This site poses a mixed chemical problem: a binder must pair with an exposed strand backbone and cover aromatic and aliphatic side chains, while accommodating acidic residues on one flank and basic ones on the other. The target is a PqqD family chaperone of lasso peptide biosynthesis from Actinomycetes, and the binder is a nanobody. All structures here are models, and all outcomes are predictions drawn from them rather than measurements.

Target: MIVRLRSTVTIADTEDGVVLLDRRTGRYFQLNVTGSQILRTLLDGSTIDAAVTALTASHGIGQDRARADVGKLIDRLSRARLVAVS

Starting nanobody: QVQLVESGGGSVQAGGSLRLSCAASGYTSKIHAMAWFRQAPGKGDERVAVIFLSAGLINYADSVKGRFTISQDNAKNTVYLQMNSLKPEDTALYYCASPGRGDIEIKFDNWGQGTQVTVSS

Predicted starting complex, target first:
Amino acid sequence: MIVRLRSTVTIADTEDGVVLLDRRTGRYFQLNVTGSQILRTLLDGSTIDAAVTALTASHGIGQDRARADVGKLIDRLSRARLVAVS
Amino acid sequence: QVQLVESGGGSVQAGGSLRLSCAASGYTSKIHAMAWFRQAPGKGDERVAVIFLSAGLINYADSVKGRFTISQDNAKNTVYLQMNSLKPEDTALYYCASPGRGDIEIKFDNWGQGTQVTVSS
């Protein structure tokens, strides 16, 4: 599975995470530290499993919870049309 | 709860300039962004400018690009809207807004009282 930002989306770092701007709609989205880590790991080309492993190591949560969080974020970003999943 | 206070509104002839200020106080969380909105008679709210304070990301509505400039005072939680080449169509109640809490989408749902701008021909 490959996750990419849609071409109309700008990403910018903030002190506490990232901000996404959809230039098509003018809507802004913000991810906290955890969500930002997940997104950047996936945009680097890492697998879902690698993102889950990184999240469990970084935040001390169980693998099932980390997998649910990764899945929820991908689903939210896809529904908001910020990413394309292939 | 963040409180927002606008100032600098007034009456000006077309072609003139005004500078609006928005001061934020009463913090419970870090403010990442500020926006200026306007409400003209017979129209819905229009977001005219947005600034993300730590990211340096700025966006303008097409109707004000090249005429309005949003900026911030680095030492204060204050943002400005420099309004140049004003037109009668710019007549509106201008108010600033900050994000509330929500899902991943940033919604500007904490608003000030607004300051009136009137541009006569």
């Amino acid at each position: 599975m490959i996750v990419r930002l849609r071409s109309t989306v700008t990403i910018a770092d903030t002190e506490d995470g990232v901000v996404l701007l959809d230039r098509r709609t003018g809507r802004y989205f913000q991810l906290n530290v955890t969500g930002s880590q997940i997104l950047r790991t996936l945009l680097d080309g890492s697998t879902i499993d690698a993102a889950v492993t990184a999240l469990t190591a970084s935040h001390g949560i169980g693998q099932d919870r980390a997998r649910a969080d990764v899945g929820k974020l991908i689903d939210r970003l896809s529904r908001a049309r910020l990413v394309a999943v292939s | 709860q963040v409180q927002l206070v606008e100032s600098g509104g007034g009456s000006v002839q077309a072609g003139g300039s005004l500078r609006l200020s928005c001061a934020a106080s009463g913090y419970t969380s870090k403010i990442h962004a500020m926006a200026w909105f306007r409400q003209a008679p017979g129209k819905g709210d229009e977001r005219v400018a947005v600034i993300f304070l730590s990211a340096g990301l700025i966006n303008y509505a097409d109707s004000v690009k090249g005429r309005f400039t949003i900026s911030q005072d680095n030492a204060k939680n204050t943002v400005y809207l420099q309004m140049n080449s004003l037109k009668p169509e710019d007549t509106a109640l201008y108010y600033c807004a900050s994000p509330g809490r929500g899902d991943i989408e940033i919604k500007f749902d904490n608003w000030g009282q607004g300051t009136q701008v009137t541009v006569s021909s």

Numbering runs sequentially along each chain, not by an antibody scheme. In the starting model, the nanobody's CDR3 loop forms backbone hydrogen bonds with the target strand spanning Tyr28 to Gln30, while CDR2 and framework Arg47 lie against target Tyr28. Mutations are always in the nanobody, and each variant is compared with the baseline, the best design so far.

## Variant 1: Leu57Trp + Glu105Lys

Leu57 in CDR2 rests on target Tyr28. Glu105 in CDR3 forms a salt bridge with target Arg27 and lies against Phe29. The pair is predicted to weaken binding greatly, and no reliable complex emerges. Lysine would face a like charge, and tryptophan may be too bulky, but their effects cannot be separated.

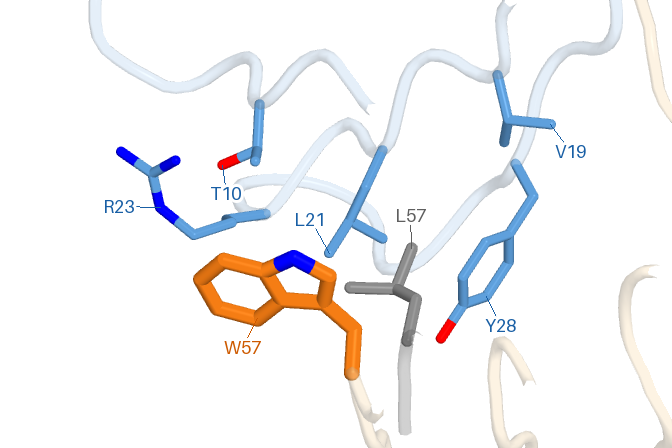
Leu57Trp near target Val19, Leu21 and Tyr28, with the old side chain gray, the new one orange and target residues blue. In every panel, a dashed line is a polar contact in that particular model; the text counts only contacts that most of the models share.

## Variant 2: His32Asn + Val50Glu

His32 in CDR1 grazes target Asp16, and Val50 in CDR2 sits against target Tyr28. The modelled interface deteriorates sharply, leaving the docking uncertain. A plausible cause is the cost of stripping water from a carboxylate in a spot that valine filled with hydrocarbon.

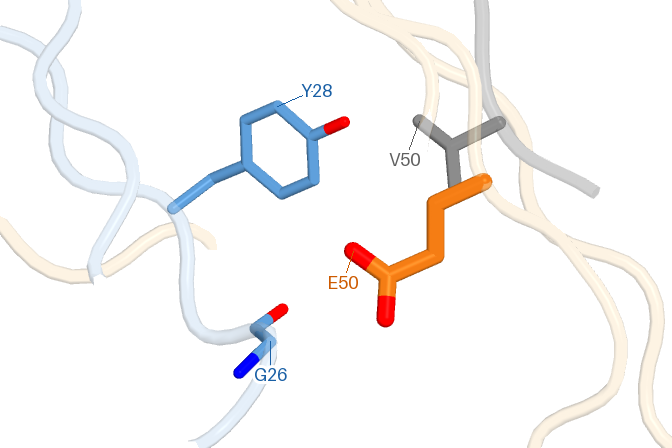
Val50Glu beside target Gly26 and Tyr28.

## Variant 3: Ala55His + Ile106Arg

Ala55 in CDR2 skims target Ala12, Asp13 and Thr14. Ile106 in CDR3 pairs its backbone with target Tyr28 and contacts Tyr28, Phe29 and Gln30. These mutations are predicted to be very damaging, with no trustworthy placement. Long, charged arginine probably fits poorly where a compact hydrophobe lay along the strand.

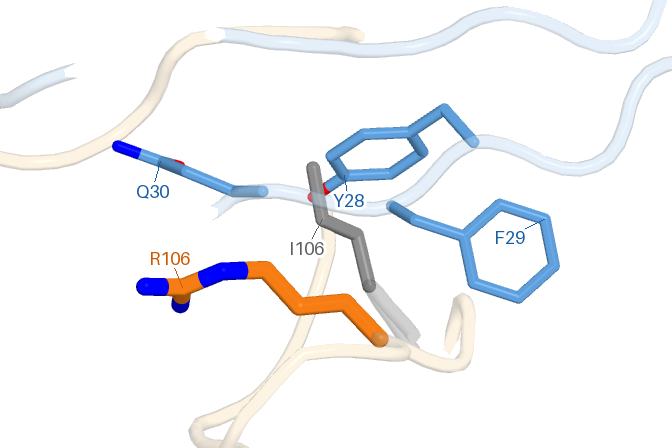
Ile106Arg with target Tyr28, Phe29 and Gln30.

## Variant 4: His32Leu + Arg101Lys + Ile104Met

His32 only brushes target Asp16, and Arg101 in CDR3 has no stable partner. Ile104 touches target Phe29 and Leu31 and pairs its backbone with Gln30. The combination is predicted to strengthen binding greatly and becomes the baseline.

Met104 keeps those contacts and reaches target helix residues Arg76 and Leu77. Leu32 grazes target Gln30, Lys101 remains unengaged, and Ala55 settles onto target Thr14. Methionine's longer reach is the likeliest explanation, although no variant isolates it.

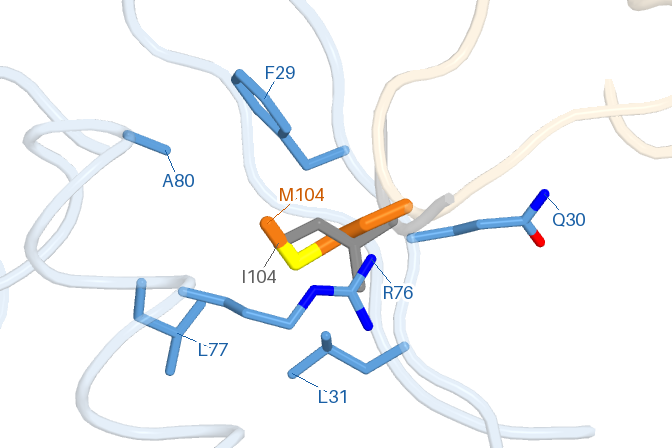
Ile104Met among target Phe29, Leu31, Arg76 and Leu77.

## Variant 5: Phe52Tyr + Asn59Phe + Glu105Leu

In CDR2, Phe52 covers target Val19 and Tyr28, and Asn59 hydrogen-bonds to that tyrosine. Glu105 pairs with target Arg27. Binding is predicted to weaken severely, and the model finds no convincing arrangement. The new side chains can supply neither the hydrogen bond at 59 nor the salt bridge, and tyrosine may bury a hydroxyl.

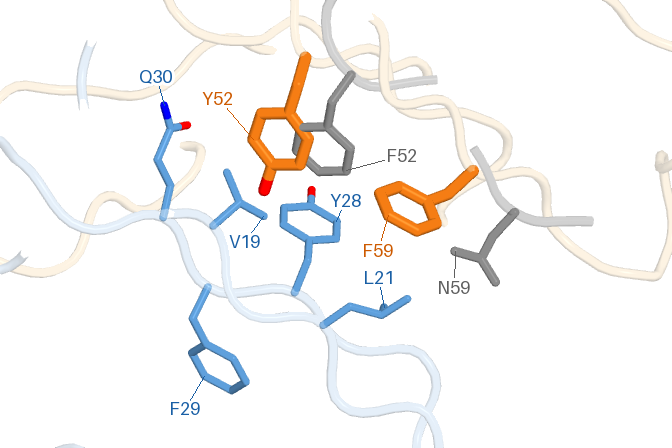
Phe52Tyr + Asn59Phe around target Val19, Leu21 and Tyr28.

## Variant 6: Leu32Pro + Ala55Gln + Leu57Ile + Met104Thr

Leu32 lightly meets target Gln30, Ala55 rests on target Thr14, and Leu57 skims target Val19 and Tyr28. Met104 spans the target's strand and helix. The set is predicted to be highly damaging, with no dependable docking. Threonine is probably too short and polar to replace methionine, and proline could distort CDR1.

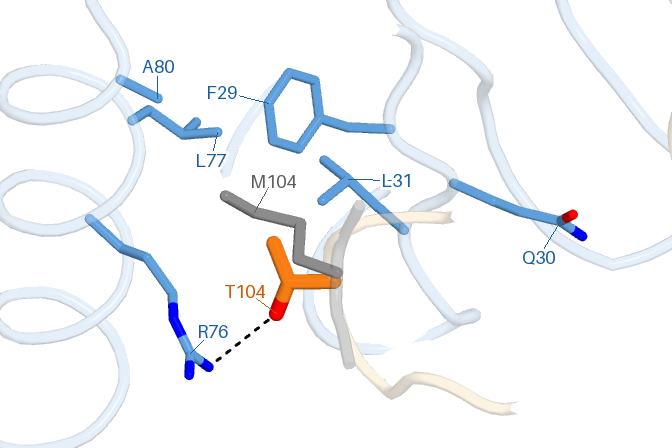
Met104Thr facing target Phe29, Leu31, Arg76 and Leu77.

## Variant 7: Ala55Tyr + Asp103Glu

Ala55 contacts target Thr14, and Asp103 in CDR3 forms a salt bridge with target Arg76. Here the modelled interface deteriorates. Tyr55 lies against target Thr14 and Glu15 and hydrogen-bonds to their backbone, but Glu103 holds no lasting contact. Keeping a charge does not guarantee keeping its partner, and the longer side chain may cost more than tyrosine adds.

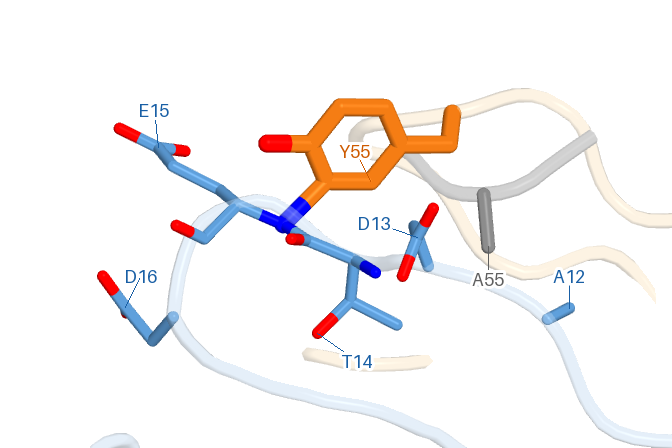
Ala55Tyr beside target Thr14 and Glu15.

## Variant 8: Lys30Tyr + Asn59Ile + Glu105Leu

Lys30 in CDR1 forms a salt bridge with target Glu15, Asn59 bonds to target Tyr28, and Glu105 pairs with target Arg27. Replacing them is predicted to weaken binding drastically, and the nanobody's position becomes uncertain. Losing these polar interactions together probably removes much of what orients it.

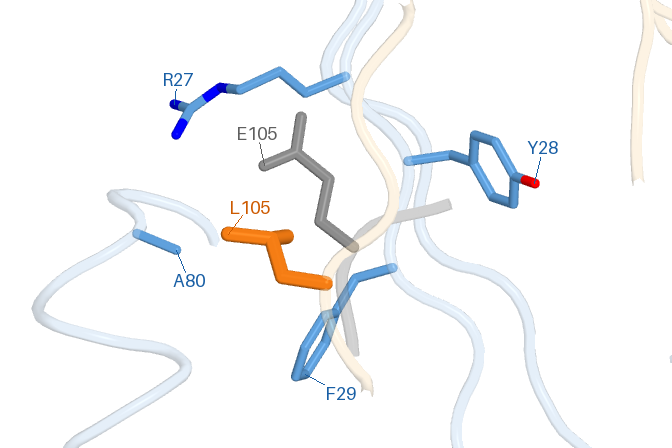
Glu105Leu next to target Arg27 and Phe29.

## Variant 9: Ser54Asn + Asp103Glu + Met104Phe + Ile106Val

Ser54 in CDR2 grazes target Thr14 and Glu15, and Asp103 pairs with target Arg76. Met104 and Ile106 hold the target strand, with Met104 also reaching the helix. This variant is predicted to be harmful.

Asn54 rests on target Glu15, Phe104 adds target Ala80, and Val106 preserves the strand contacts. Leu57 and Asn59 gain target Val19 and Leu21, respectively. Glu103 makes a backbone hydrogen bond to target Gln30 but no salt bridge. Since packing expands, suspicion falls on the glutamate shared with variant 7.

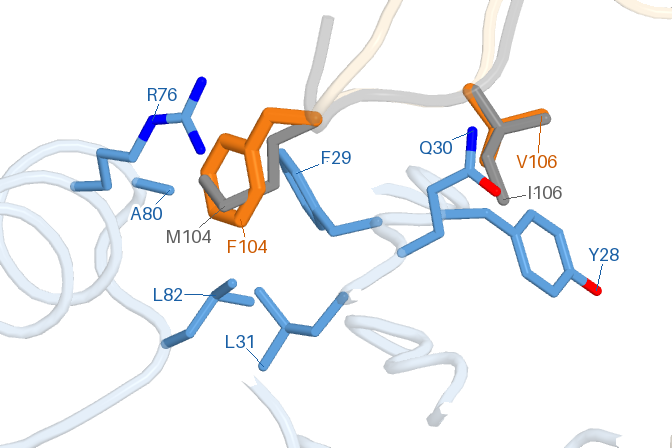
Met104Phe + Ile106Val along target Tyr28 to Leu31, near Arg76 and Ala80.

## Variant 10: Val50Thr + Phe52Leu + Glu105Tyr + Ile106Val

Val50, Phe52 and Ile106 all touch target Tyr28, while Glu105 engages target Arg27 and Phe29. The modelled interface deteriorates badly, yielding no credible complex. Thinner hydrophobic cover around the tyrosine and loss of the acidic side chain could both contribute.

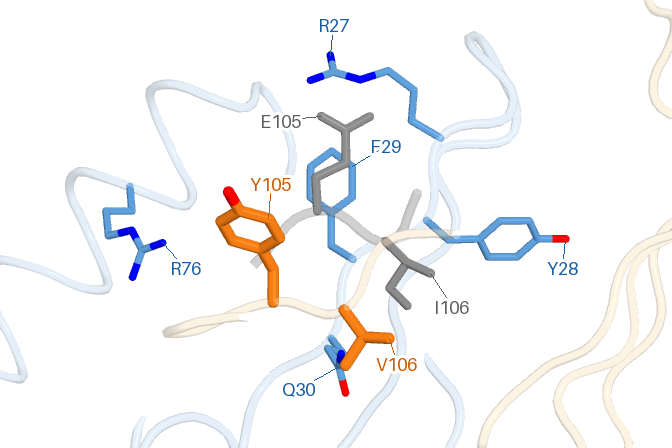
Glu105Tyr + Ile106Val laid onto the baseline's pose, near target Arg27, Tyr28 and Phe29.

## Variant 11: Leu32Ile + Asp103Asn + Phe108Tyr

Leu32 brushes target Gln30, Asp103 pairs with target Arg76, and Phe108 in CDR3 just reaches target Tyr28. The mutations are predicted to be strongly damaging.

Ile32 still grazes target Gln30, but Asn103 and Tyr108 have no stable partners. Arg47 loses its packing against target Tyr28 and Ala55 leaves target Thr14, while Leu57 and Asn59 meet target Leu21. These scattered changes suggest that the nanobody shifts, losing the salt bridge without adequate compensation.

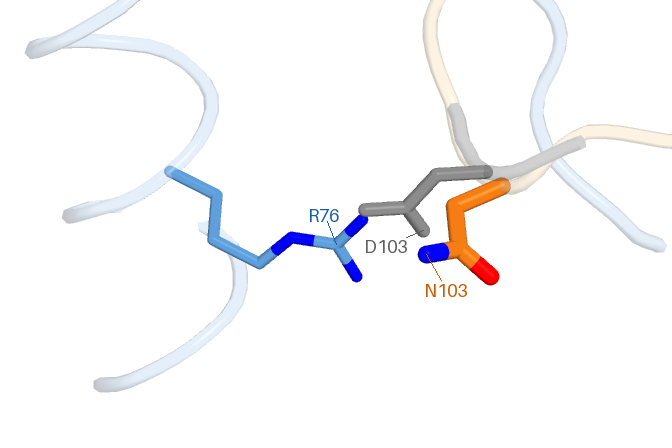
Asp103Asn opposite target Arg76.

## Variant 12: Met34Ile + Ser54Asn + Asp103Gly + Met104Phe

Met34 in CDR1 has no regular target contact, and Ser54 skims target Thr14 and Glu15. Asp103 pairs with target Arg76, and Met104 lies between the target's strand and helix. The set is predicted to be advantageous and is carried forward as the baseline.

Phe104 keeps methionine's contacts and adds target Ala80 and Leu82. Gly103 makes a backbone hydrogen bond to target Gln30, and Ile106 gains target Val19. Ile34 stays out of contact, while Asn54 grazes target Glu15. The Arg76 salt bridge is therefore dispensable in this setting. Variant 9 also carried Asn54 and Phe104, so flexible glycine may be what lets the ring settle, though positions 34 and 106 differ too.

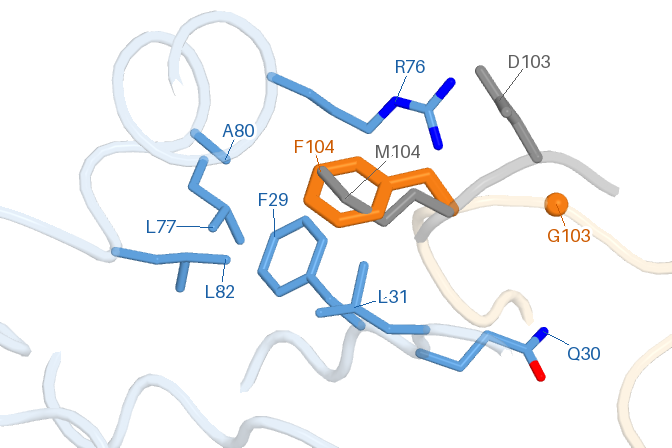
Asp103Gly + Met104Phe by target Phe29, Leu31, Leu77, Ala80 and Leu82.

## Variant 13: Pro99Ala + Ile106Val

Pro99 in CDR3 makes no persistent target contact. Ile106 touches target Val19 and the strand from Tyr28 to Gln30. The modelled interface improves, and this becomes the baseline.

Val106 gives up target Val19 but keeps the strand, and Ala99 remains out of contact. Elsewhere, Lys101 forms a salt bridge with target Glu15, Leu32 closes onto target Gln30, and Gly100 gains a backbone hydrogen bond to Gln30 as Gly103 loses its own. Removing proline may let the loop rearrange, but valine could share the credit.

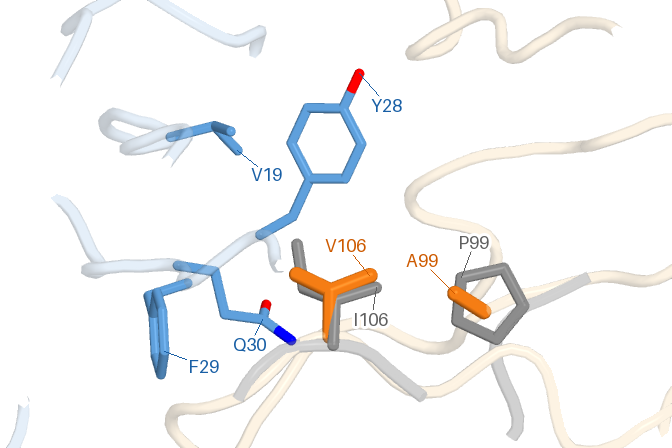
Pro99Ala + Ile106Val with target Val19, Tyr28, Phe29 and Gln30.

## Variant 14: Val50Thr + Leu57Ala + Lys101Leu + Val106Asn

Val50 touches target Tyr28, Leu57 covers target Ala12 and Val19, Lys101 pairs with target Glu15 and Asp16, and Val106 follows the target strand. Predicted binding weakens greatly, with no reliable docking. The likely cost is twofold: hydrophobic contacts shrink or turn polar, and the acidic loop loses a positive partner.

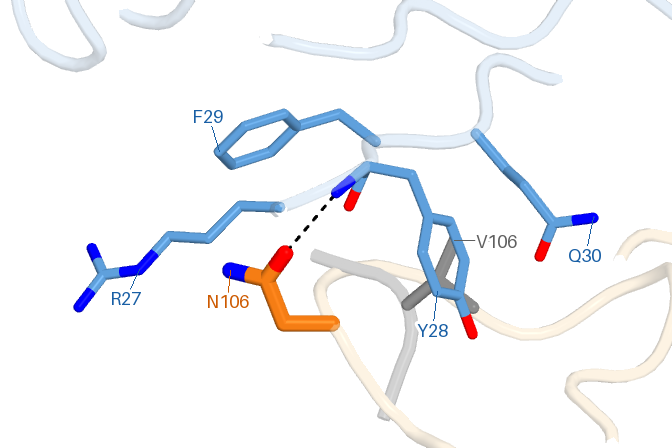
Val106Asn against target Tyr28, Phe29 and Gln30.

## Variant 15: Leu32Trp + Ala55Lys + Phe104Ile + Glu105Val

Leu32 and Ala55 rest on target Gln30 and Thr14, respectively. Phe104 fills the space between the target's strand and helix, and Glu105 pairs with target Arg27. The variant is predicted to be severely harmful, and its placement is unresolved. Isoleucine at 104 docked in the starting design, so it is unlikely to explain everything. Every variant replacing Glu105 has lost a clear docking, though always with other mutations present.

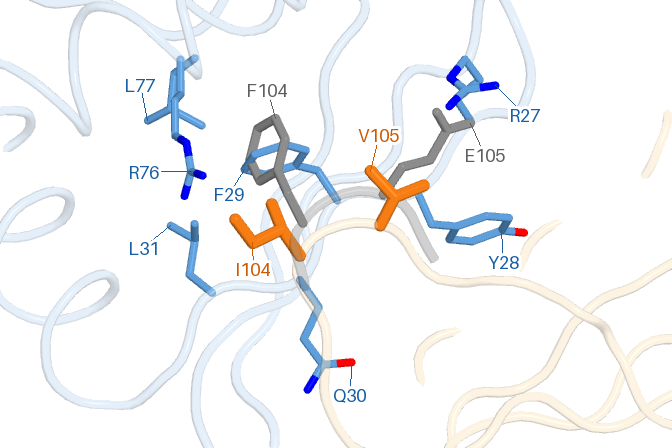
Phe104Ile + Glu105Val near target Arg27, Phe29, Leu31 and Leu77.

## Variant 16: Leu32Phe + Ile34Val + Asn54Ser + Gly103Glu

Leu32 contacts target Gln30, Ile34 has no steady partner, Asn54 rests on target Glu15, and Gly103 grazes target Gln30. These mutations are predicted to weaken binding.

Phe32 adds target Val19, Val34 stays unengaged, Ser54 keeps target Glu15, and Glu103 makes a backbone hydrogen bond to target Gln30. However, Lys101 loses its salt bridges to target Glu15 and Asp16. The larger ring or the new glutamate may displace it.

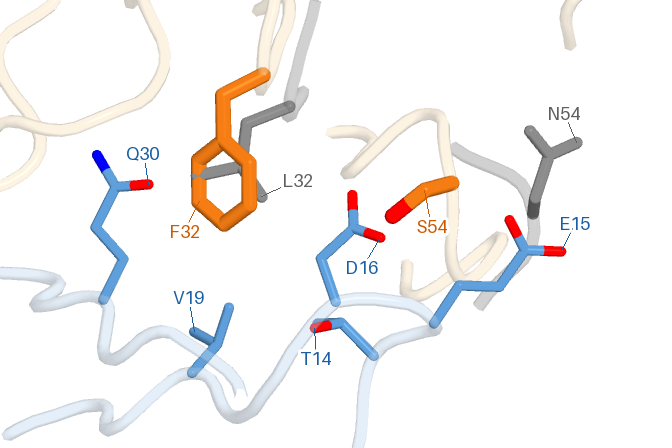
Leu32Phe + Asn54Ser near target Glu15, Asp16, Val19 and Gln30.

## What the predictions favor

The best design is variant 13, which has a confidently modelled interface and is predicted to bind far more strongly than the start. It carries His32Leu + Met34Ile + Ser54Asn + Pro99Ala + Arg101Lys + Asp103Gly + Ile104Phe + Ile106Val.

Final nanobody: QVQLVESGGGSVQAGGSLRLSCAASGYTSKILAIAWFRQAPGKGDERVAVIFLNAGLINYADSVKGRFTISQDNAKNTVYLQMNSLKPEDTALYYCASAGKGGFEVKFDNWGQGTQVTVSS

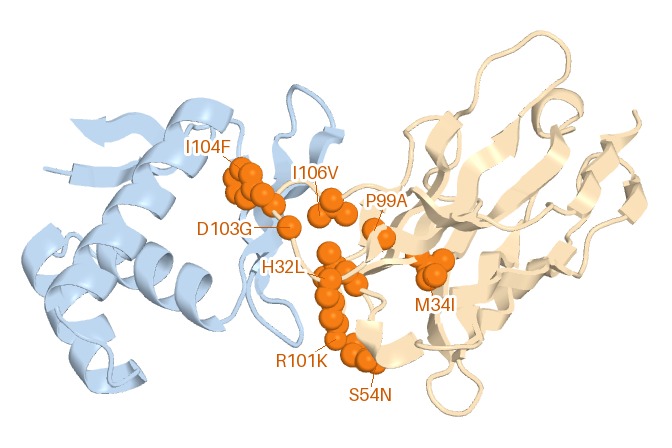
The final complex, with the target pale blue, the binder pale orange and side chains that differ from the start as orange spheres.

The predictions favor a CDR3 whose backbone pairs with target Tyr28 and Gln30. Position 104 suits a large hydrophobe reaching target Phe29, Leu31, Leu77, Ala80 and Leu82, while 106 suits a compact one such as valine. Glycine at 103 and alanine at 99 accompany the best fit, perhaps by freeing the loop. Charges should complement the flanks, with Glu105 facing target Arg27 and Lys101 facing target Glu15 and Asp16. Nonpolar Val50, Phe52 and Leu57 cover the surface around target Val19 and Tyr28, and small Ala55 fits against target Thr14.

Because the mutations came in groups, these preferences remain inferences. The models argue against replacing Glu105, putting polar side chains at 50, 104 or 106, placing glutamate or asparagine at 103, and trading salt bridges for extra packing at the rim.